Biochemist: The target is the chromate resistance protein from Rhodospirillales: MDASPISPESLFAATLGFPGPQILDVRPDAAFATAEHALPHALRRDPESVAAWAGKLELHRPVVACCLHGHAASQEVSAALARRGLTAHYLEGGIEGWAALGLPLAPKPGRPSVWVTRARPKVDRVACPWLLRRFVDPDARILFIAPAEVTRVAETTGGTAFDIPGAPYTHEGEGCSFDAFLTRHRPDDPALALLARIIRGADTERPGLHPAAGGLFAAALGFSALIPDDHALLRHAFPLYDALYLWCRDLQQEVHRWSPAAPG

The starting binder is a nanobody: QVKLEESGGGLVQAGGSLRLSCAASGSTDDILLMGWFRQAPGKEREFVADINPGTSVTYYADSVKGRFTIYRDNYKNTVYLQMNSLKPEDTAVYYCNALAGYETLDYWGQGTQVTVSS

Structure prediction before any mutation:
Amino acid sequence: MDASPISPESLFAATLGFPGPQILDVRPDAAFATAEHALPHALRRDPESVAAWAGKLELHRPVVACCLHGHAASQEVSAALARRGLTAHYLEGGIEGWAALGLPLAPKPGRPSVWVTRARPKVDRVACPWLLRRFVDPDARILFIAPAEVTRVAETTGGTAFDIPGAPYTHEGEGCSFDAFLTRHRPDDPALALLARIIRGADTERPGLHPAAGGLFAAALGFSALIPDDHALLRHAFPLYDALYLWCRDLQQEVHRWSPAAPG
Amino acid sequence: QVKLEESGGGLVQAGGSLRLSCAASGSTDDILLMGWFRQAPGKEREFVADINPGTSVTYYADSVKGRFTIYRDNYKNTVYLQMNSLKPEDTAVYYCNALAGYETLDYWGQGTQVTVSS
Repeated sequence: MDASPISPESLFAATLGFPGPQILDVRPDAAFATAEHALPHALRRDPESVAAWAGKLELHRPVVACCLHGHAASQEVSAALARRGLTAHYLEGGIEGWAALGLPLAPKPGRPSVWVTRARPKVDRVACPWLLRRFVDPDARILFIAPAEVTRVAETTGGTAFDIPGAPYTHEGEGCSFDAFLTRHRPDDPALALLARIIRGADTERPGLHPAAGGLFAAALGFSALIPDDHALLRHAFPLYDALYLWCRDLQQEVHRWSPAAPG
Repeated sequence: QVKLEESGGGLVQAGGSLRLSCAASGSTDDILLMGWFRQAPGKEREFVADINPGTSVTYYADSVKGRFTIYRDNYKNTVYLQMNSLKPEDTAVYYCNALAGYETLDYWGQGTQVTVSS
């Protein structure tokens, strides 16, 4: 299968949706090393090592490979991704064409932020990485570590511990760790505030906080039991959190109750 | 993926020194930490030391502080554990470990035996 081009205008429009496409900066190392800018939210991915990272992309989201001009590197990478079953595109005209149209640029991707927590996530330790990757750092590295080692690994990596006692992001008062992430990163998003109530209800076993909390709790436990690899667990659970976020934002008024109509 | 190849184990008298080496190959750009664990017969595997290859920040288990030094060469793909003032209780199989990759997996070497005789 061959990947298709995407125009800068179409890509920009797609980035305004949620969760948006996965944008990959696949410039060869020499070109990337001297570059200053990339598309916003771009993930740095080595074009010479596609087999090493392709399987870790989210299947439910399109991918767009970007190089400087939209030629060999991005076309070869997107074609390889399409052969693996992803909805893959390459940016027509590359980063240079994007910039020439005056579309937004960001500093090129740096090293991913590192976040360290206890292994075997269920609710909070899935939801927090979801918020991070959707709203803070799309390439956030999540380390699922034995509880006794979390502090050491956070210190040595320079990462941030979460959802353990004494961590910068943890349960505070009646809130769960997700509440701490929300407050510090997206305090003014009403859809995330509603989602946080659902997550809090599920994580702290208080289903009365919102009717959806019981459902989330059950699904989270099921995913944890079904999927022993913590990173695979995130990949399978993230579409659920995307869906809950969209429901919180746009879909709460949609009613599916059966009501018989009077014969006419 | 990351492959780890240890060397430098052996037999040494108490009070002596030994240097372990661990060479990493493959996708080494994604290595967050490299270090050493050890396992004595009948005991659980225990942390010894690690190093952040990007910043050179190190961390040591209390049992080895002041006697062991972890460091990297200028080429960043090989990590060394200098073990001084060795004691019989340091006898173990020493495993190189790396936390690496996009999803941050543990990679392990095959282990190298260190035996400290009295």

Structural biologist: All structures and binding changes here are computed predictions, unconfirmed by measurement.

Biochemist: Numbering sequentially along each chain, rate the binder mutation Leu105Arg: helps, hurts, or neutral?

Structural biologist: It is predicted to help greatly. In CDR3, Leu105 has no stable partner, whereas arginine forms a salt bridge with target Asp229, probably the source of the gain. Binder Leu99 also settles against target Ile145 and Val153, and a backbone hydrogen bond to target His231 passes from binder Glu103 to Thr104. This becomes the running best.

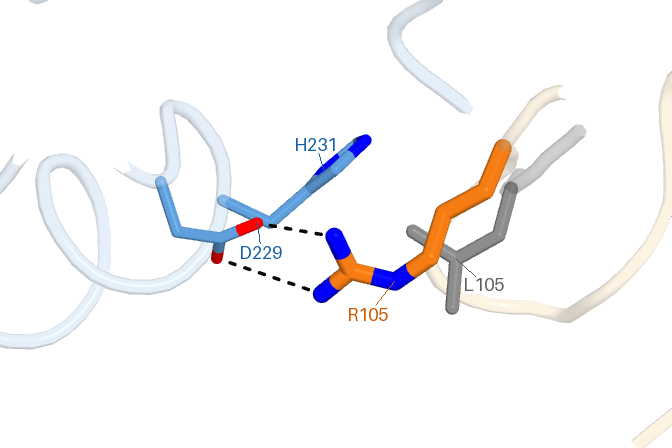
Leu105Arg with target Asp229 and His231, showing the old side chain in gray, the new in orange and target residues in blue. These views use one predicted model apiece and draw its polar contacts as dashes; the text counts only contacts that most of the models share.

Biochemist: Gain, loss or no change from Gly101Val?

Structural biologist: A large predicted loss. Gly101 in CDR3 only grazes target Arg141. The loop may need glycine's small size or flexibility, but the variant cannot be placed reliably on the target, so that remains a guess.

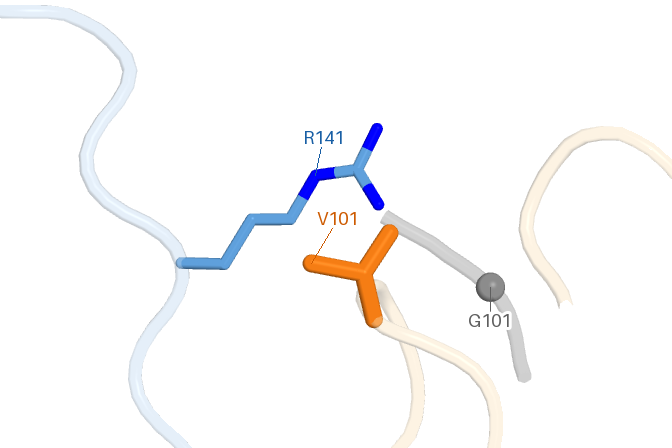
Gly101Val beside target Arg141, with the variant laid onto the earlier design's pose.

Biochemist: Suppose Leu33Arg were present. Would the nanobody become a poorer binder?

Structural biologist: Yes, a poorer one, by prediction. Leu33 in CDR1 rests against target Val153, Thr156 and Thr157. Arginine keeps only Thr156 and brings its positive charge near target Arg152, apparently trading nonpolar contact for repulsion.

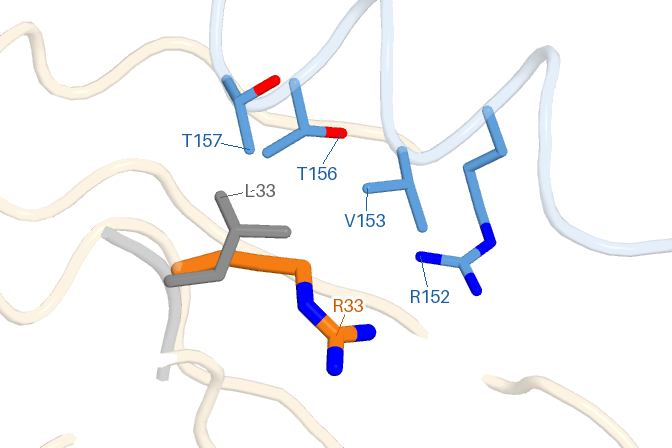
Leu33Arg with target Arg152, Val153, Thr156 and Thr157.

Biochemist: Does Arg105Pro help, hurt, or make no difference?

Structural biologist: It is expected to hurt. Proline finds no lasting partner, the salt bridge to target Asp229 disappears, and binder Leu99 leaves target Ile145 and Val153. A new contact between binder Tyr102 and target His231 does not seem to compensate. Arg105 stays.

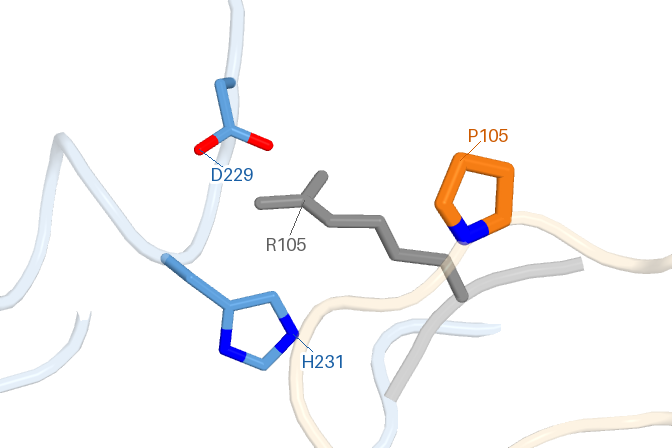
Arg105Pro with target Asp229 and His231.

Biochemist: Gain, loss or no change from Asp106His?

Structural biologist: A predicted gain. Asp106 in CDR3 has no consistent contact, and histidine merely brushes target Ile145 and Glu149, which explains little. Removing a negative charge near that glutamate may contribute. His106 joins Arg105 in the running best.

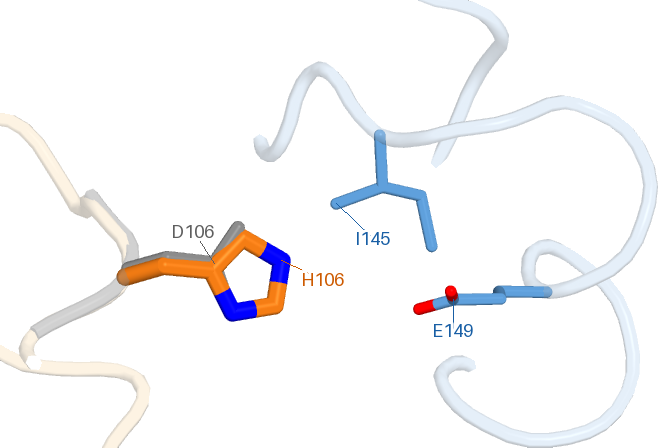
Asp106His with target Ile145 and Glu149.

Biochemist: Suppose Gly101Val were present on this new background. Would binding be poorer?

Structural biologist: Yes, the modelled binding is much poorer. Valine leans on target Arg141, which glycine only skims, and binder Leu32 and Thr104 gain contacts. However, binder Arg105 loses its salt bridge to target Asp229, and binder Tyr102 leaves target Arg45. The branched side chain seems to rearrange CDR3 at a cost the added contacts cannot repay.

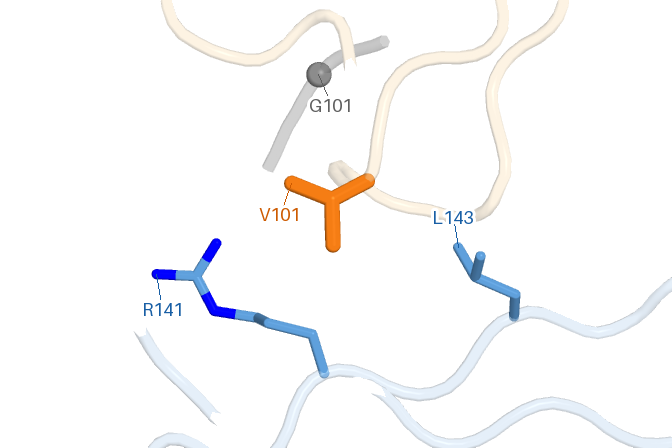
Gly101Val with target Arg141 and Leu143, the old binder laid onto the new pose.

Biochemist: Rate Tyr102Trp: helps, hurts, or neutral?

Structural biologist: About neutral, as computed. Tyr102 in CDR3 lies against target Arg45 and makes a backbone hydrogen bond to Arg141. Tryptophan instead contacts target Arg133, Asp139 and Arg141, hydrogen bonding to Asp139, while binder Asp30 and Leu32 engage target Arg141. One arrangement appears as useful as the other, and the running best keeps tyrosine.

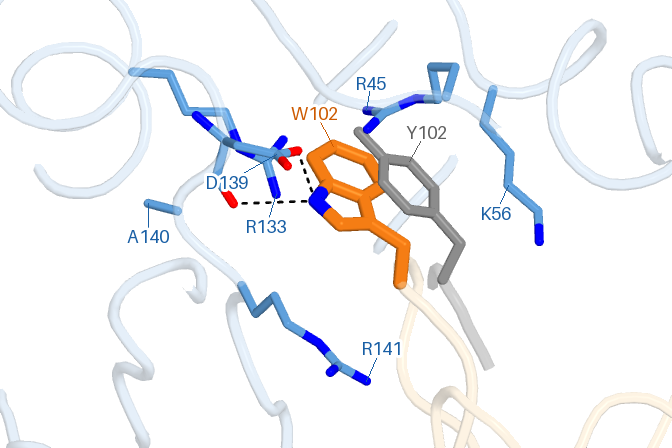
Tyr102Trp with target Arg45, Arg133, Asp139 and Arg141.

Biochemist: Gain, loss or no change from Leu32Ile+Tyr102Phe?

Structural biologist: A predicted loss. Binder residue 32, in CDR1, shifts from target Leu143 to Thr157. Phenylalanine, lacking tyrosine's hydroxyl, keeps target Arg45 and adds Lys56, but the backbone hydrogen bond to Arg141 goes. Either mutation could be responsible.

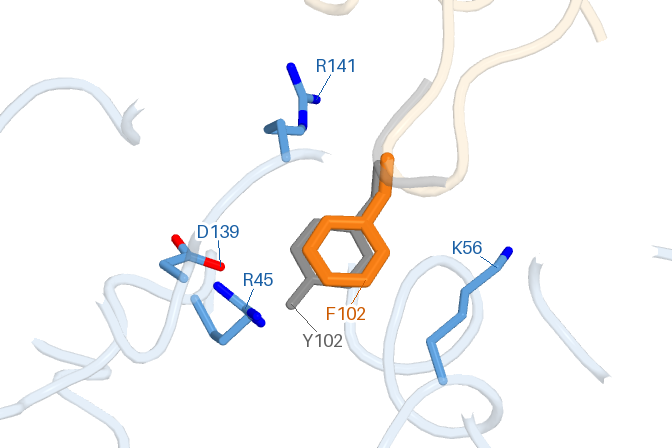
Tyr102Phe with target Arg45, Lys56, Asp139 and Arg141.

Biochemist: Suppose Thr104Ser were present. Would this be a poorer binder?

Structural biologist: Yes, it is predicted to be. Thr104 in CDR3 sits against target Leu143 and makes a backbone hydrogen bond to His231. Serine manages only glancing contact with target Ile142 and Leu143. Threonine's extra methyl group probably helps seat the loop on this nonpolar spot.

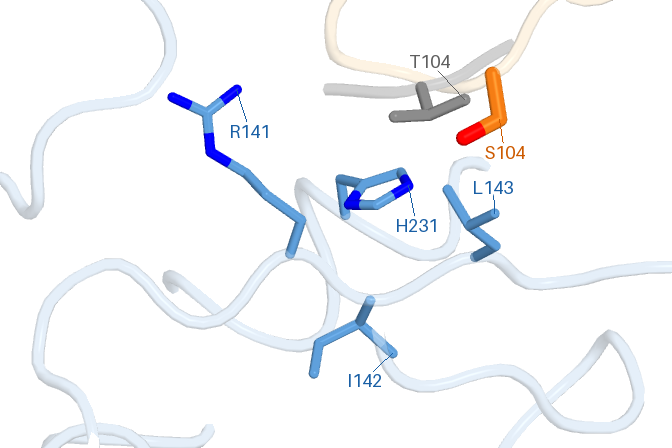
Thr104Ser with target Arg141, Ile142, Leu143 and His231.

Biochemist: How do you rate Leu32Ile+Val57Pro?

Structural biologist: It hurts predicted binding. Isoleucine preserves the contact with target Leu143 this time. In CDR2, Val57 rests on target Thr156, which proline scarcely reaches. That casts suspicion on proline, though this pair cannot separate the two effects.

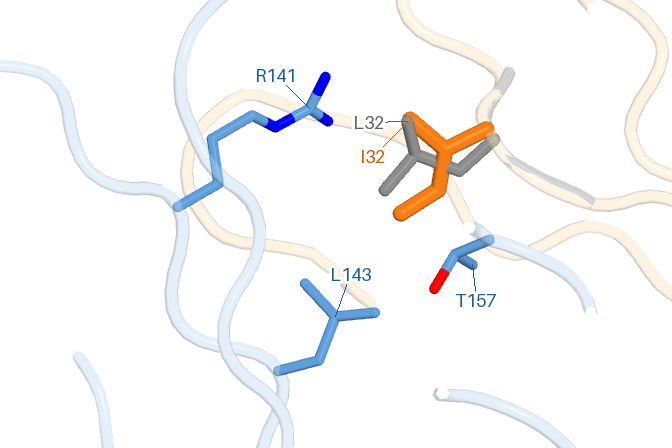
Leu32Ile with target Arg141, Leu143 and Thr157.

Biochemist: Gain, loss or no change from Glu103Thr?

Structural biologist: A large computed loss. Glu103 in CDR3 lies along target Lys56 and His231 and forms a salt bridge with Arg235, despite the like charge of nearby Asp229. Shorter, uncharged threonine loses the bridge and hardly reaches Lys56 or His231. Binder Arg105 also loses its bridge to target Asp229. New contacts from binder Tyr102 and Thr104 apparently cannot replace those charge pairs.

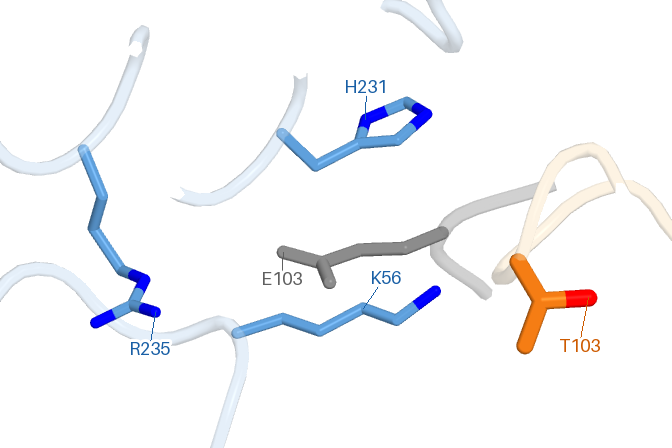
Glu103Thr with target Lys56, His231 and Arg235.

Biochemist: Suppose Val57Pro were present alone. Would binding suffer?

Structural biologist: Yes, in the prediction. Valine's contact with target Thr156 again dwindles, and proline may also constrain the CDR2 backbone. This mutation could account for the loss from Leu32Ile+Val57Pro, leaving the effect of Leu32Ile unresolved.

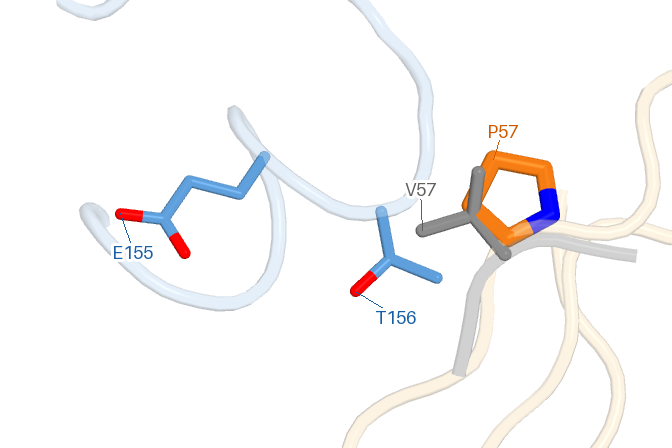
Val57Pro with target Glu155 and Thr156.

Biochemist: Rate Asp30His+Leu33Arg: helps, hurts, or neutral?

Structural biologist: It is predicted to hurt badly. In CDR1, residue 30 only grazes target Arg141 either way. Arg33 again gives up target Val153 and Thr157 and approaches Arg152. Binder Val57 and Leu99 lose contacts on that same helix, while binder Arg105 nears the like charge of target Arg235. The loss exceeds that from Leu33Arg alone, but the background also differs, so Asp30His is not clearly to blame.

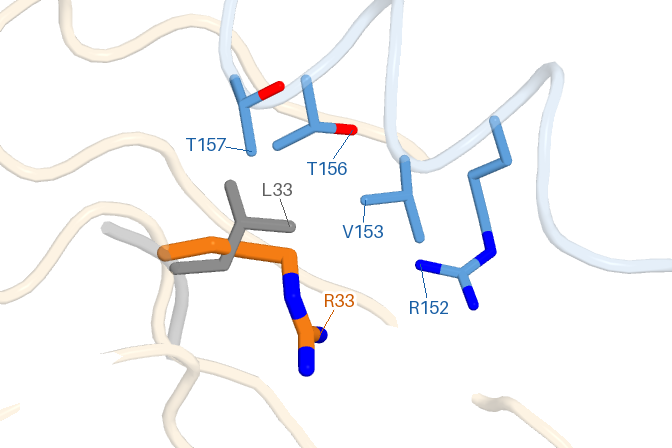
Leu33Arg, from the paired variant, with target Arg152, Val153, Thr156 and Thr157.

Biochemist: Gain, loss or no change from Leu33Ile+Tyr102Arg?

Structural biologist: A predicted gain. Isoleucine retains leucine's contacts with target Val153, Thr156 and Thr157. Arg102 gives up the backbone hydrogen bond to target Arg141 but forms a salt bridge with Asp139, staying against Arg45 despite their like charges. Binder Asp30 and Leu32 engage target Arg141, and Leu32 adds target Val114, although binder Val57 leaves target Thr156. The new bridge is a plausible cause, but neither mutation is isolated. Both enter the running best.

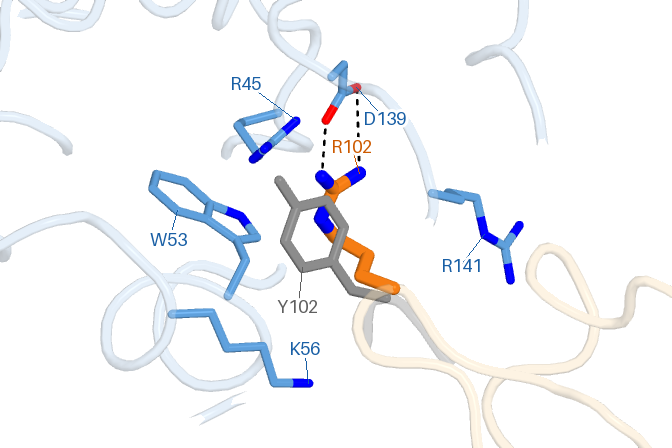
Tyr102Arg with target Arg45, Asp139 and Arg141.

Biochemist: Suppose Arg102Glu were present. Would the nanobody become a poorer binder?

Structural biologist: Yes, a poorer one, as modelled. Glutamate forms a salt bridge with target Arg45 in place of arginine's with Asp139, and binder Thr104 loses a hydrogen bond to target Arg141. Pairing with Asp139 seems worth more than relieving the repulsion from Arg45, so Arg102 stays.

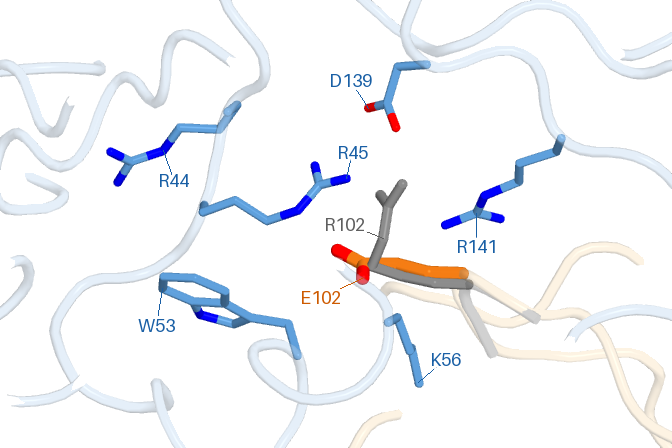
Arg102Glu with target Arg45, Asp139 and Arg141.

Biochemist: Which design is best overall?

Structural biologist: The one carrying Leu33Ile+Tyr102Arg+Leu105Arg+Asp106His. It is predicted to bind far better than the start, with a confidently modelled interface: QVKLEESGGGLVQAGGSLRLSCAASGSTDDILIMGWFRQAPGKEREFVADINPGTSVTYYADSVKGRFTIYRDNYKNTVYLQMNSLKPEDTAVYYCNALAGRETRHYWGQGTQVTVSS

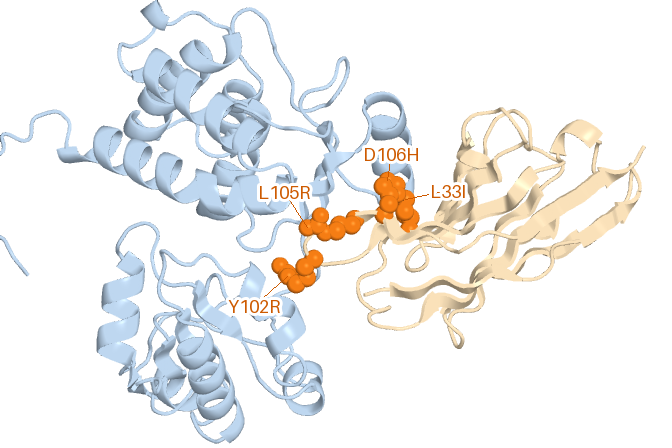
The final complex, with the target pale blue, the binder pale orange and side chains that differ from the start as orange spheres.

Biochemist: What does this target want from a binder?

Structural biologist: The predictions favor a CDR3 with well-placed charges: Arg102, Glu103 and Arg105 pair with target Asp139, Arg235 and Asp229, respectively. They also favor glycine at binder position 101, threonine at 104 against target Leu143, and histidine over aspartate at 106, for less obvious reasons.

Along the target helix from Arg152 to Thr157, they favor an aliphatic side chain at binder position 33, supported by Leu99. Binder Asp50 pairs with target Arg152, Asn52 supplies hydrogen bonds, and Phe47 and Tyr59 add aromatic contact, though none of those supporting residues is varied. Binder Leu32 covers the target's strand residues Val114, Arg141 and Leu143.

In the binder, the predictions disfavor arginine at 33, proline at 57 or 105, valine at 101, glutamate at 102, and shortening 103 to threonine or 104 to serine. Extra contacts alone do not promise better predicted binding, especially when an existing salt bridge is the price.